User: The target is a nucleotidyltransferase family protein from Sphingomonas.

Target sequence: MKVAAVLLAAGRSDRFTDGDKLAALLGDLPLGLHAARTLTSLPLDRHIVVTGSGGMAWPDFTVVPNDRRDAGMAKSIALGVSAARRADIDAVLIALADMPFVSVAHLERLVARYRGPDTMVASSDGIFRMPPALFGATWFDTLETLSNDRGARAILEQAEIVLANPAELQDVDRVADLEAAKGRFPE

Starting binder: MTKEELLAKLREIMPRLRKMQAEAEGGDDDYTEQEVYDYFQGHPDDPLFQEFMRLYKEYREAGQ

Predicted structure:
Amino acid sequence: MKVAAVLLAAGRSDRFTDGDKLAALLGDLPLGLHAARTLTSLPLDRHIVVTGSGGMAWPDFTVVPNDRRDAGMAKSIALGVSAARRADIDAVLIALADMPFVSVAHLERLVARYRGPDTMVASSDGIFRMPPALFGATWFDTLETLSNDRGARAILEQAEIVLANPAELQDVDRVADLEAAKGRFPE
Amino acid sequence: MTKEELLAKLREIMPRLRKMQAEAEGGDDDYTEQEVYDYFQGHPDDPLFQEFMRLYKEYREAGQ
Repeated sequence: MKVAAVLLAAGRSDRFTDGDKLAALLGDLPLGLHAARTLTSLPLDRHIVVTGSGGMAWPDFTVVPNDRRDAGMAKSIALGVSAARRADIDAVLIALADMPFVSVAHLERLVARYRGPDTMVASSDGIFRMPPALFGATWFDTLETLSNDRGARAILEQAEIVLANPAELQDVDRVADLEAAKGRFPE
Repeated sequence: MTKEELLAKLREIMPRLRKMQAEAEGGDDDYTEQEVYDYFQGHPDDPLFQEFMRLYKEYREAGQ
């Protein structure tokens, strides 16, 4: 079974008023590189990142640009899944670059739930289903044809869940979120 | 407040928000949690939704 990580890093920083949020430092790394580092520590077959217009480097990732004006999550998912499909991948692990605290152990639990092409497993904090999420190949056509970000979130309602501590699933959207996240890192 | 206490409060509020959406849209109250959340993002001033968001932010930030 061949697994690709698809890291979504093309999101706009519309609510982040201090520039490109993925480039902002959180501890000793840019925000987006925390999730990237965790994904590359897993023994996956491919690491794909879908990037926006930012100039960040993504070591050890295949970069797929999504620099169109409507660079929504649905389009980013489609691009990453298309790239994974071209690499003969059996499952995609979709993760968000603005969720810096997801543990290796949690990602391992998600991948361990693979049971075949029909597999769909999402993270959950006990309230919502969300990325990171694992999709078997049966879902690739659906993922490539999502029409909007609402549809991208809605697909996960069918997913089996793996619970994570809510702190692991903390995302950064606004400057205040980054400031709160910094409390988890000594300066 | 503990993570478990926050989760319990959030689970108590969610069905109330779901019912408000069902009443507003004239529909059944079988919306998913994500559908309820998405609906209330268009109604950010609703006091019950504001309380949900305050507790959810605290829950997401809970260490353990």

Model: All structures and binding changes discussed here are computational predictions, not observations.

User: What would you expect from the substitution E33->L in the binder's second helix?

Model: Expect much weaker binding. E33 rests against the target's F128, but with leucine the model finds no reliable placement for the binder. This spot may need a polar side chain despite its aromatic neighbor. The starting design remains the incumbent, the best so far.

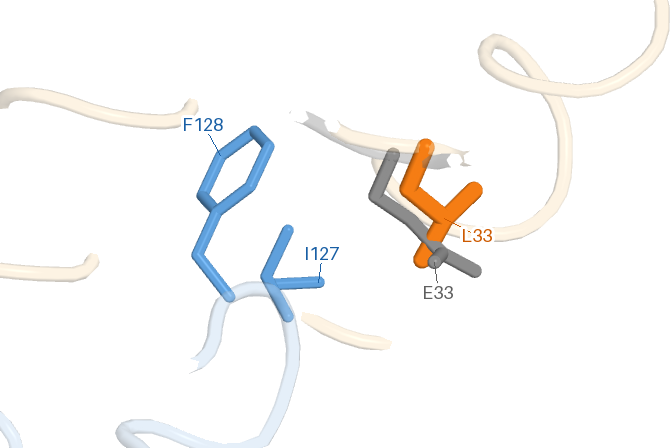
E33->L near target I127 and F128, with the old side chain gray, the new one orange and target residues blue. Each close-up shows one of several predicted models, with close polar atoms joined by dashes; the text follows the consensus of the predictions, so the two can differ.

User: Would L10->E/T32->S make the binder better?

Model: Probably not; it looks far worse. L10, in the first helix, packs against target I127, and the loop residue T32 against target E157. The variant has no dependable docking. A charge beside nonpolar I127 could be costly, but the two effects can't be separated.

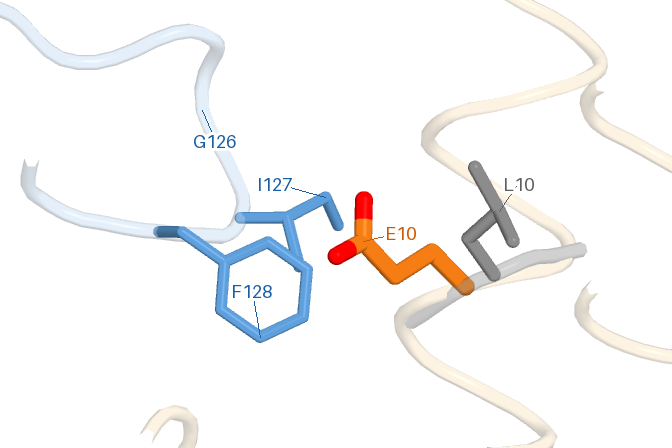
L10->E on the earlier pose, near target G126, I127 and F128.

User: Would R11->Q/E33->S outcompete the incumbent?

Model: Yes, it is predicted to, and it becomes the incumbent. Q11 keeps arginine's hydrogen bond to the backbone of target G126. S33 still touches target F128 and adds a hydrogen bond to the I127 backbone. That bond plausibly helps, though either substitution could contribute.

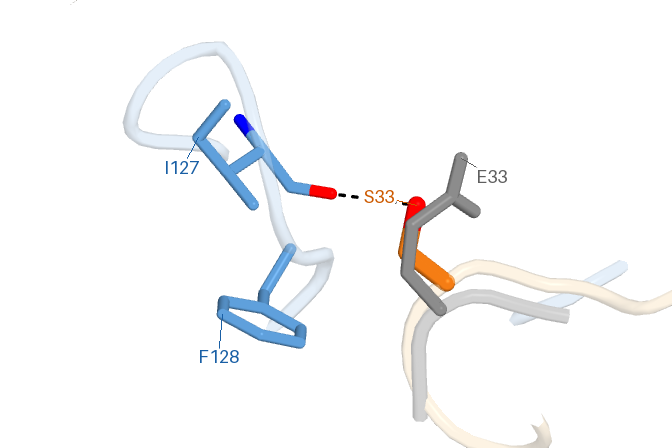
E33->S beside target I127 and F128.

User: Is binding diminished in the S33->N variant?

Model: No; predicted binding is enhanced, and N33 is carried forward. Like serine, asparagine bonds to the target's I127 backbone and packs against F128. The contacts don't explain the gain, though its amide may reach the backbone more comfortably.

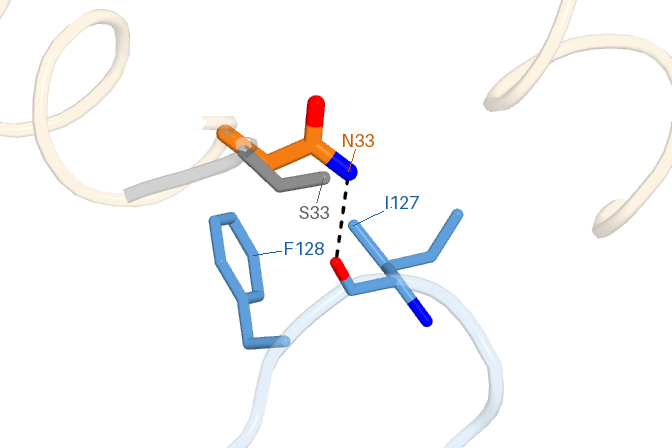
S33->N beside target I127 and F128.

User: Does E35->L/G63->H weaken or strengthen binding?

Model: It weakens predicted binding sharply, leaving no trustworthy complex. E35, in the second helix, forms a salt bridge with target R150, which leucine cannot do. G63, ending the third helix, grazes target A167, where histidine might crowd. Either could be responsible.

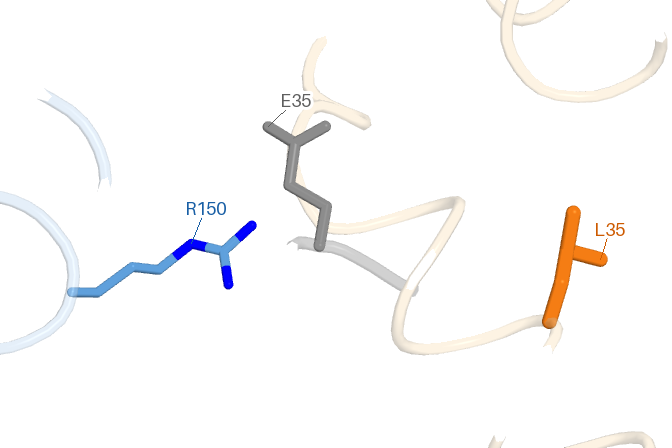
E35->L on the earlier pose, near target R150.

User: Is N33->P/Q34->F predicted to bind more strongly?

Model: No, it appears to bind far more weakly, and the binder shifts. P33 retains contact with target F128 but loses the I127 backbone bond. F34 packs against target R150 as well as glutamine's partner, R153. The missing bond or proline's rigidity may outweigh that extra packing.

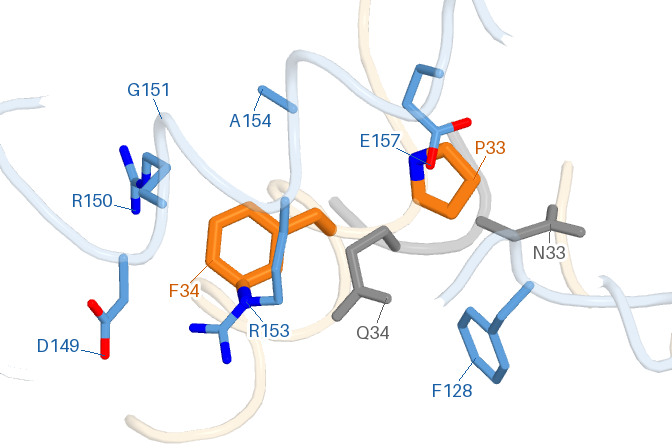
N33->P/Q34->F with target residues including F128, R150 and R153.

User: What would you expect from K3->L?

Model: Expect much weaker binding. K3, early in the first helix, hydrogen-bonds to target N165 and lies against P166. Leucine makes no lasting contact and the binder repositions, suggesting that lysine helps hold this particular design in place.

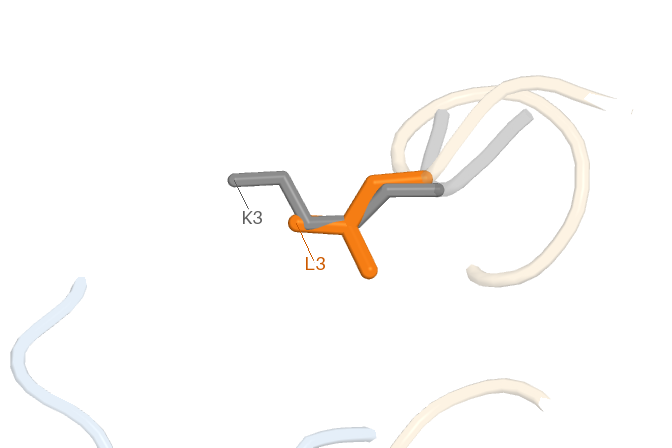
K3->L, with the old binder laid onto the new pose and no target residue close enough to draw.

User: Would R60->K/G63->A improve the binder?

Model: Probably not; it looks unchanged, so the incumbent stays. In the third helix, K60 keeps arginine's hydrogen bond to the backbone of target L169 but drops the salt bridge with D171. A63 loses glycine's faint touch on target A167. Neither lost contact seems essential.

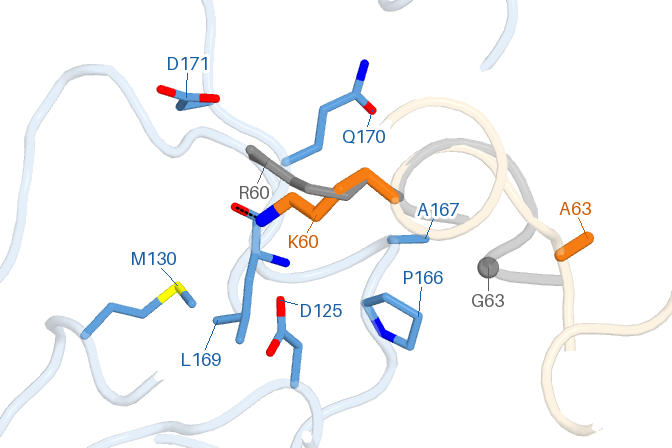
R60->K/G63->A near target A167, L169 and D171.

User: Would F52->A/Y59->L outcompete the incumbent?

Model: No, it is predicted to lose badly, with no convincing bound arrangement. Both positions lie in the third helix. F52 packs against target F128, while Y59 contacts target D125 and P166 and bonds to the D125 backbone. Removing both rings and the hydroxyl probably strips away too much support.

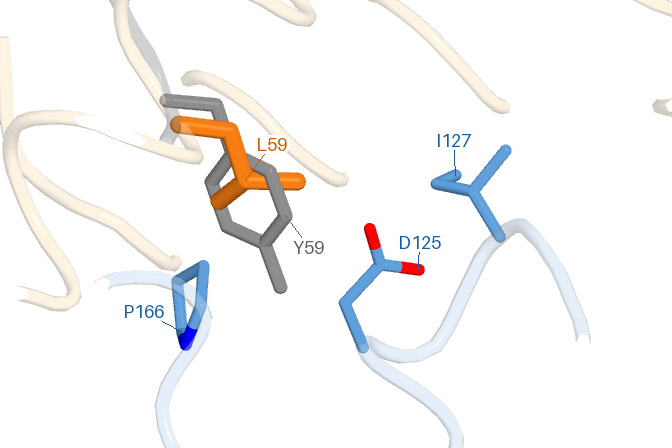
Y59->L on the earlier pose, near target D125, I127 and P166.

User: Is binding diminished with D38->E/R60->M?

Model: No, predicted binding is about the same, and the incumbent stays. D38, in the second helix, bridges to target R150 and R153, whereas E38 reaches only R153. M60 trades arginine's bonds to target L169 and D171 for packing against P166 and Q170, which may compensate.

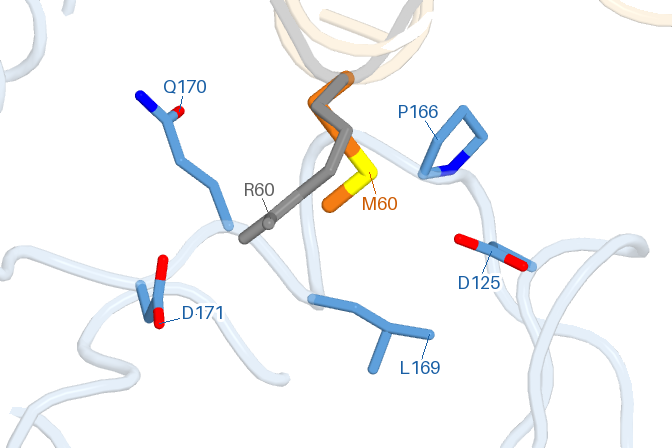
R60->M near target P166, L169, Q170 and D171.

User: Does Q11->N weaken or strengthen binding?

Model: It weakens it, according to the model. In the incumbent, Q11 now only brushes target G126 and I127, as does N11, so the contacts offer no explanation. Asparagine's lower helix propensity is one possibility.

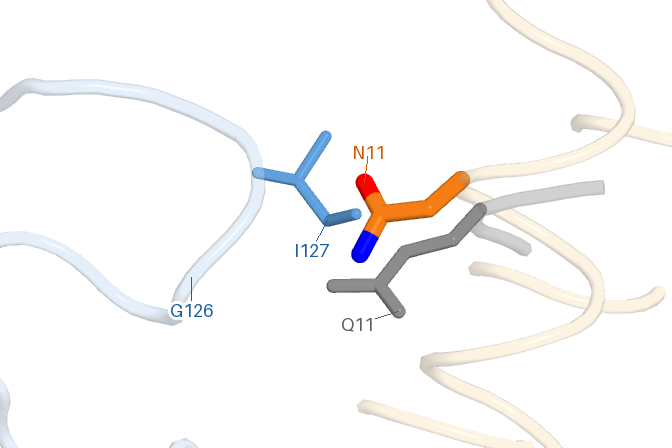
Q11->N near target G126 and I127.

User: Is D38->Y predicted to bind more strongly?

Model: No, it appears comparable and isn't kept. Tyrosine replaces the salt bridges to target R150 and R153 with packing against both. Aromatic rings often sit well against arginine, which could offset the lost charge.

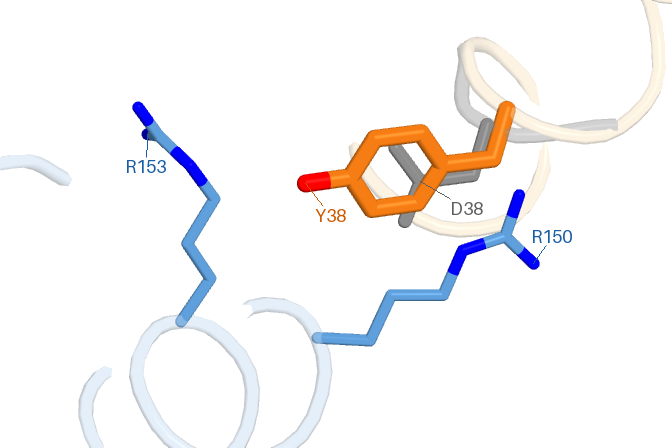
D38->Y beside target R150 and R153.

User: What would you expect from Y56->E/Y59->V?

Model: Expect far weaker binding, with no well-defined complex. Y56, in the third helix, hydrogen-bonds to target D125 and packs against F128. Glutamate might repel D125, and valine cannot supply Y59's bond to that residue's backbone. The blame can't be divided between them.

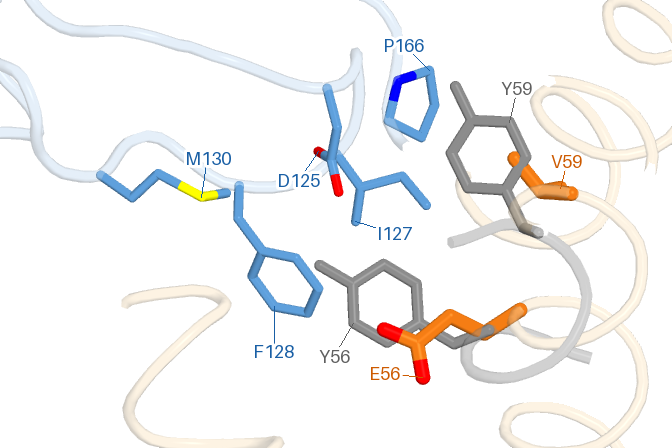
Y56->E/Y59->V near target D125, F128 and P166.

User: Would N33->E/Q34->H make the binder better?

Model: Probably not; it looks worse. E33 touches target F128 but lacks asparagine's I127 backbone bond. H34 keeps contact with target R153, adds F128 and bonds to the R129 backbone, while the binder's Q11 regains its G126 bond. The loss at position 33 may outweigh these additions.

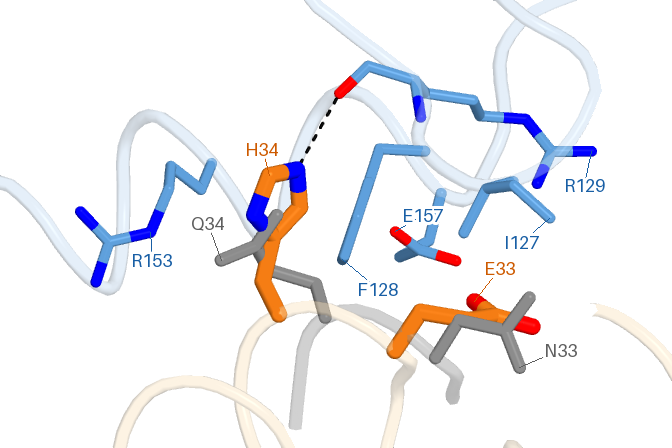
N33->E/Q34->H near target I127, F128, R129 and R153.

User: Would E35->K/D38->L outcompete the incumbent?

Model: No, it is expected to lose heavily, and its placement is unreliable. The salt bridges from E35 to target R150 and from D38 to R150 and R153 become impossible, and lysine brings a like charge. Since position 38 tolerates tyrosine, suspicion falls on position 35, though it is never changed alone.

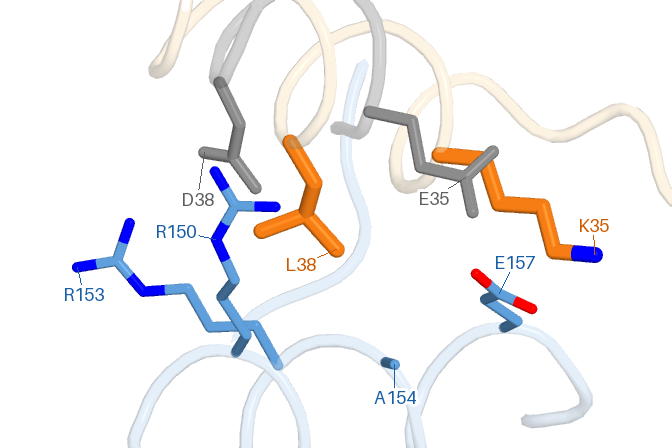
E35->K/D38->L near target R150, R153, A154 and E157.

User: Is binding diminished with K3->L/Q34->R?

Model: No; it is enhanced in the prediction, and this becomes the incumbent. L3 merely skims lysine's partners, target N165 and P166. R34 packs against target F128 as well as R153, despite the latter's like charge, and the binder's Q11 bonds to the G126 backbone again. K3->L alone fares badly, so R34 probably drives the gain, though it isn't tried separately.

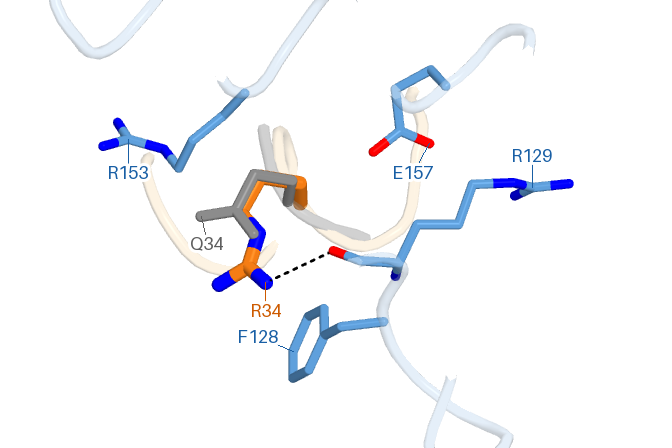
Q34->R near target F128, R129, R153 and E157.

User: Does M20->Q weaken or strengthen binding?

Model: Neither; predicted binding is steady, and M20 stays. Neither side chain at this first-helix position keeps in contact with the target, which probably explains the indifference.

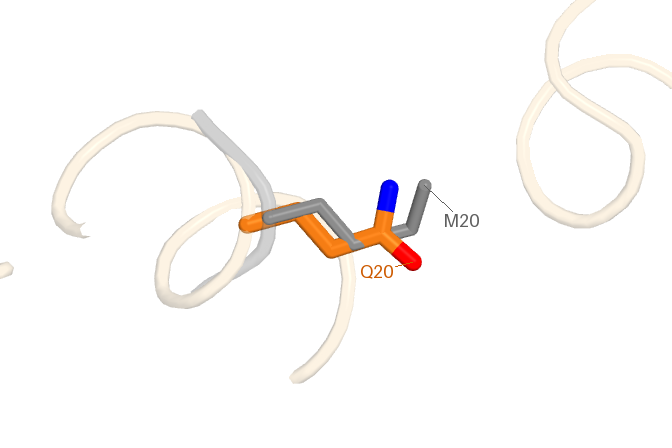
M20->Q, with no target residue close enough to draw.

User: Is I13->L/T32->P predicted to bind more strongly?

Model: No, it appears to bind far more weakly, without a credible docking. I13, in the first helix, has no stable target contact, while T32 lies against target E157. Proline could distort the loop leading into N33, but an effect of L13 on the fold can't be excluded.

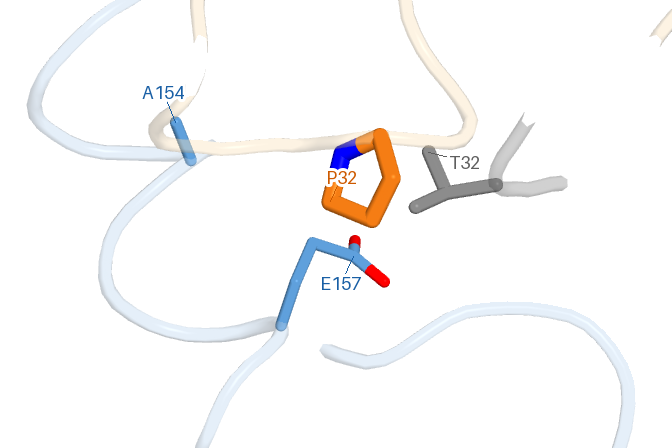
T32->P on the earlier pose, near target A154 and E157.

User: Which design is best overall, and what does this target want?

Model: The best carries K3->L/R11->Q/E33->N/Q34->R. It is predicted to bind far better than the start, with a confidently modelled interface.

Final binder: MTLEELLAKLQEIMPRLRKMQAEAEGGDDDYTNREVYDYFQGHPDDPLFQEFMRLYKEYREAGQ

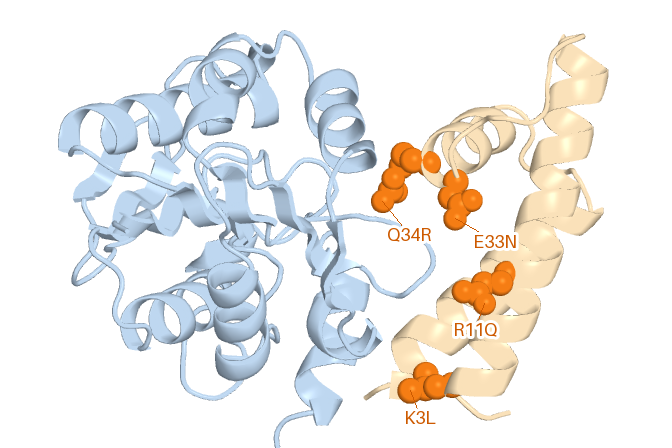
The whole final complex, with the target pale blue, the binder pale orange and side chains differing from the start as orange spheres.

The predictions favor surrounding the target's D125 to F128 loop. Nonpolar binder residues L7 and L10 cover I127, while M14, Y37, F52 and Y56 gather around F128. Tyrosines at 56 and 59 add hydrogen bonds to D125.

Binder position 33 favors a small polar side chain that bonds to the I127 backbone, with asparagine the best tried. Position 11 prefers glutamine to asparagine, and arginine at 34 appears to suit the space beside target F128 and R153. Position 38 accepts an acid or tyrosine facing the target's arginines, and 60 and 20 look tolerant.

The predictions argue against leucine at 33, and against leucine at 3 without R34. Paired substitutions also suggest, less certainly, avoiding a charge at 10, proline at 33, replacement of T32, and loss of the acid at 35 or the rings at 52, 56 and 59.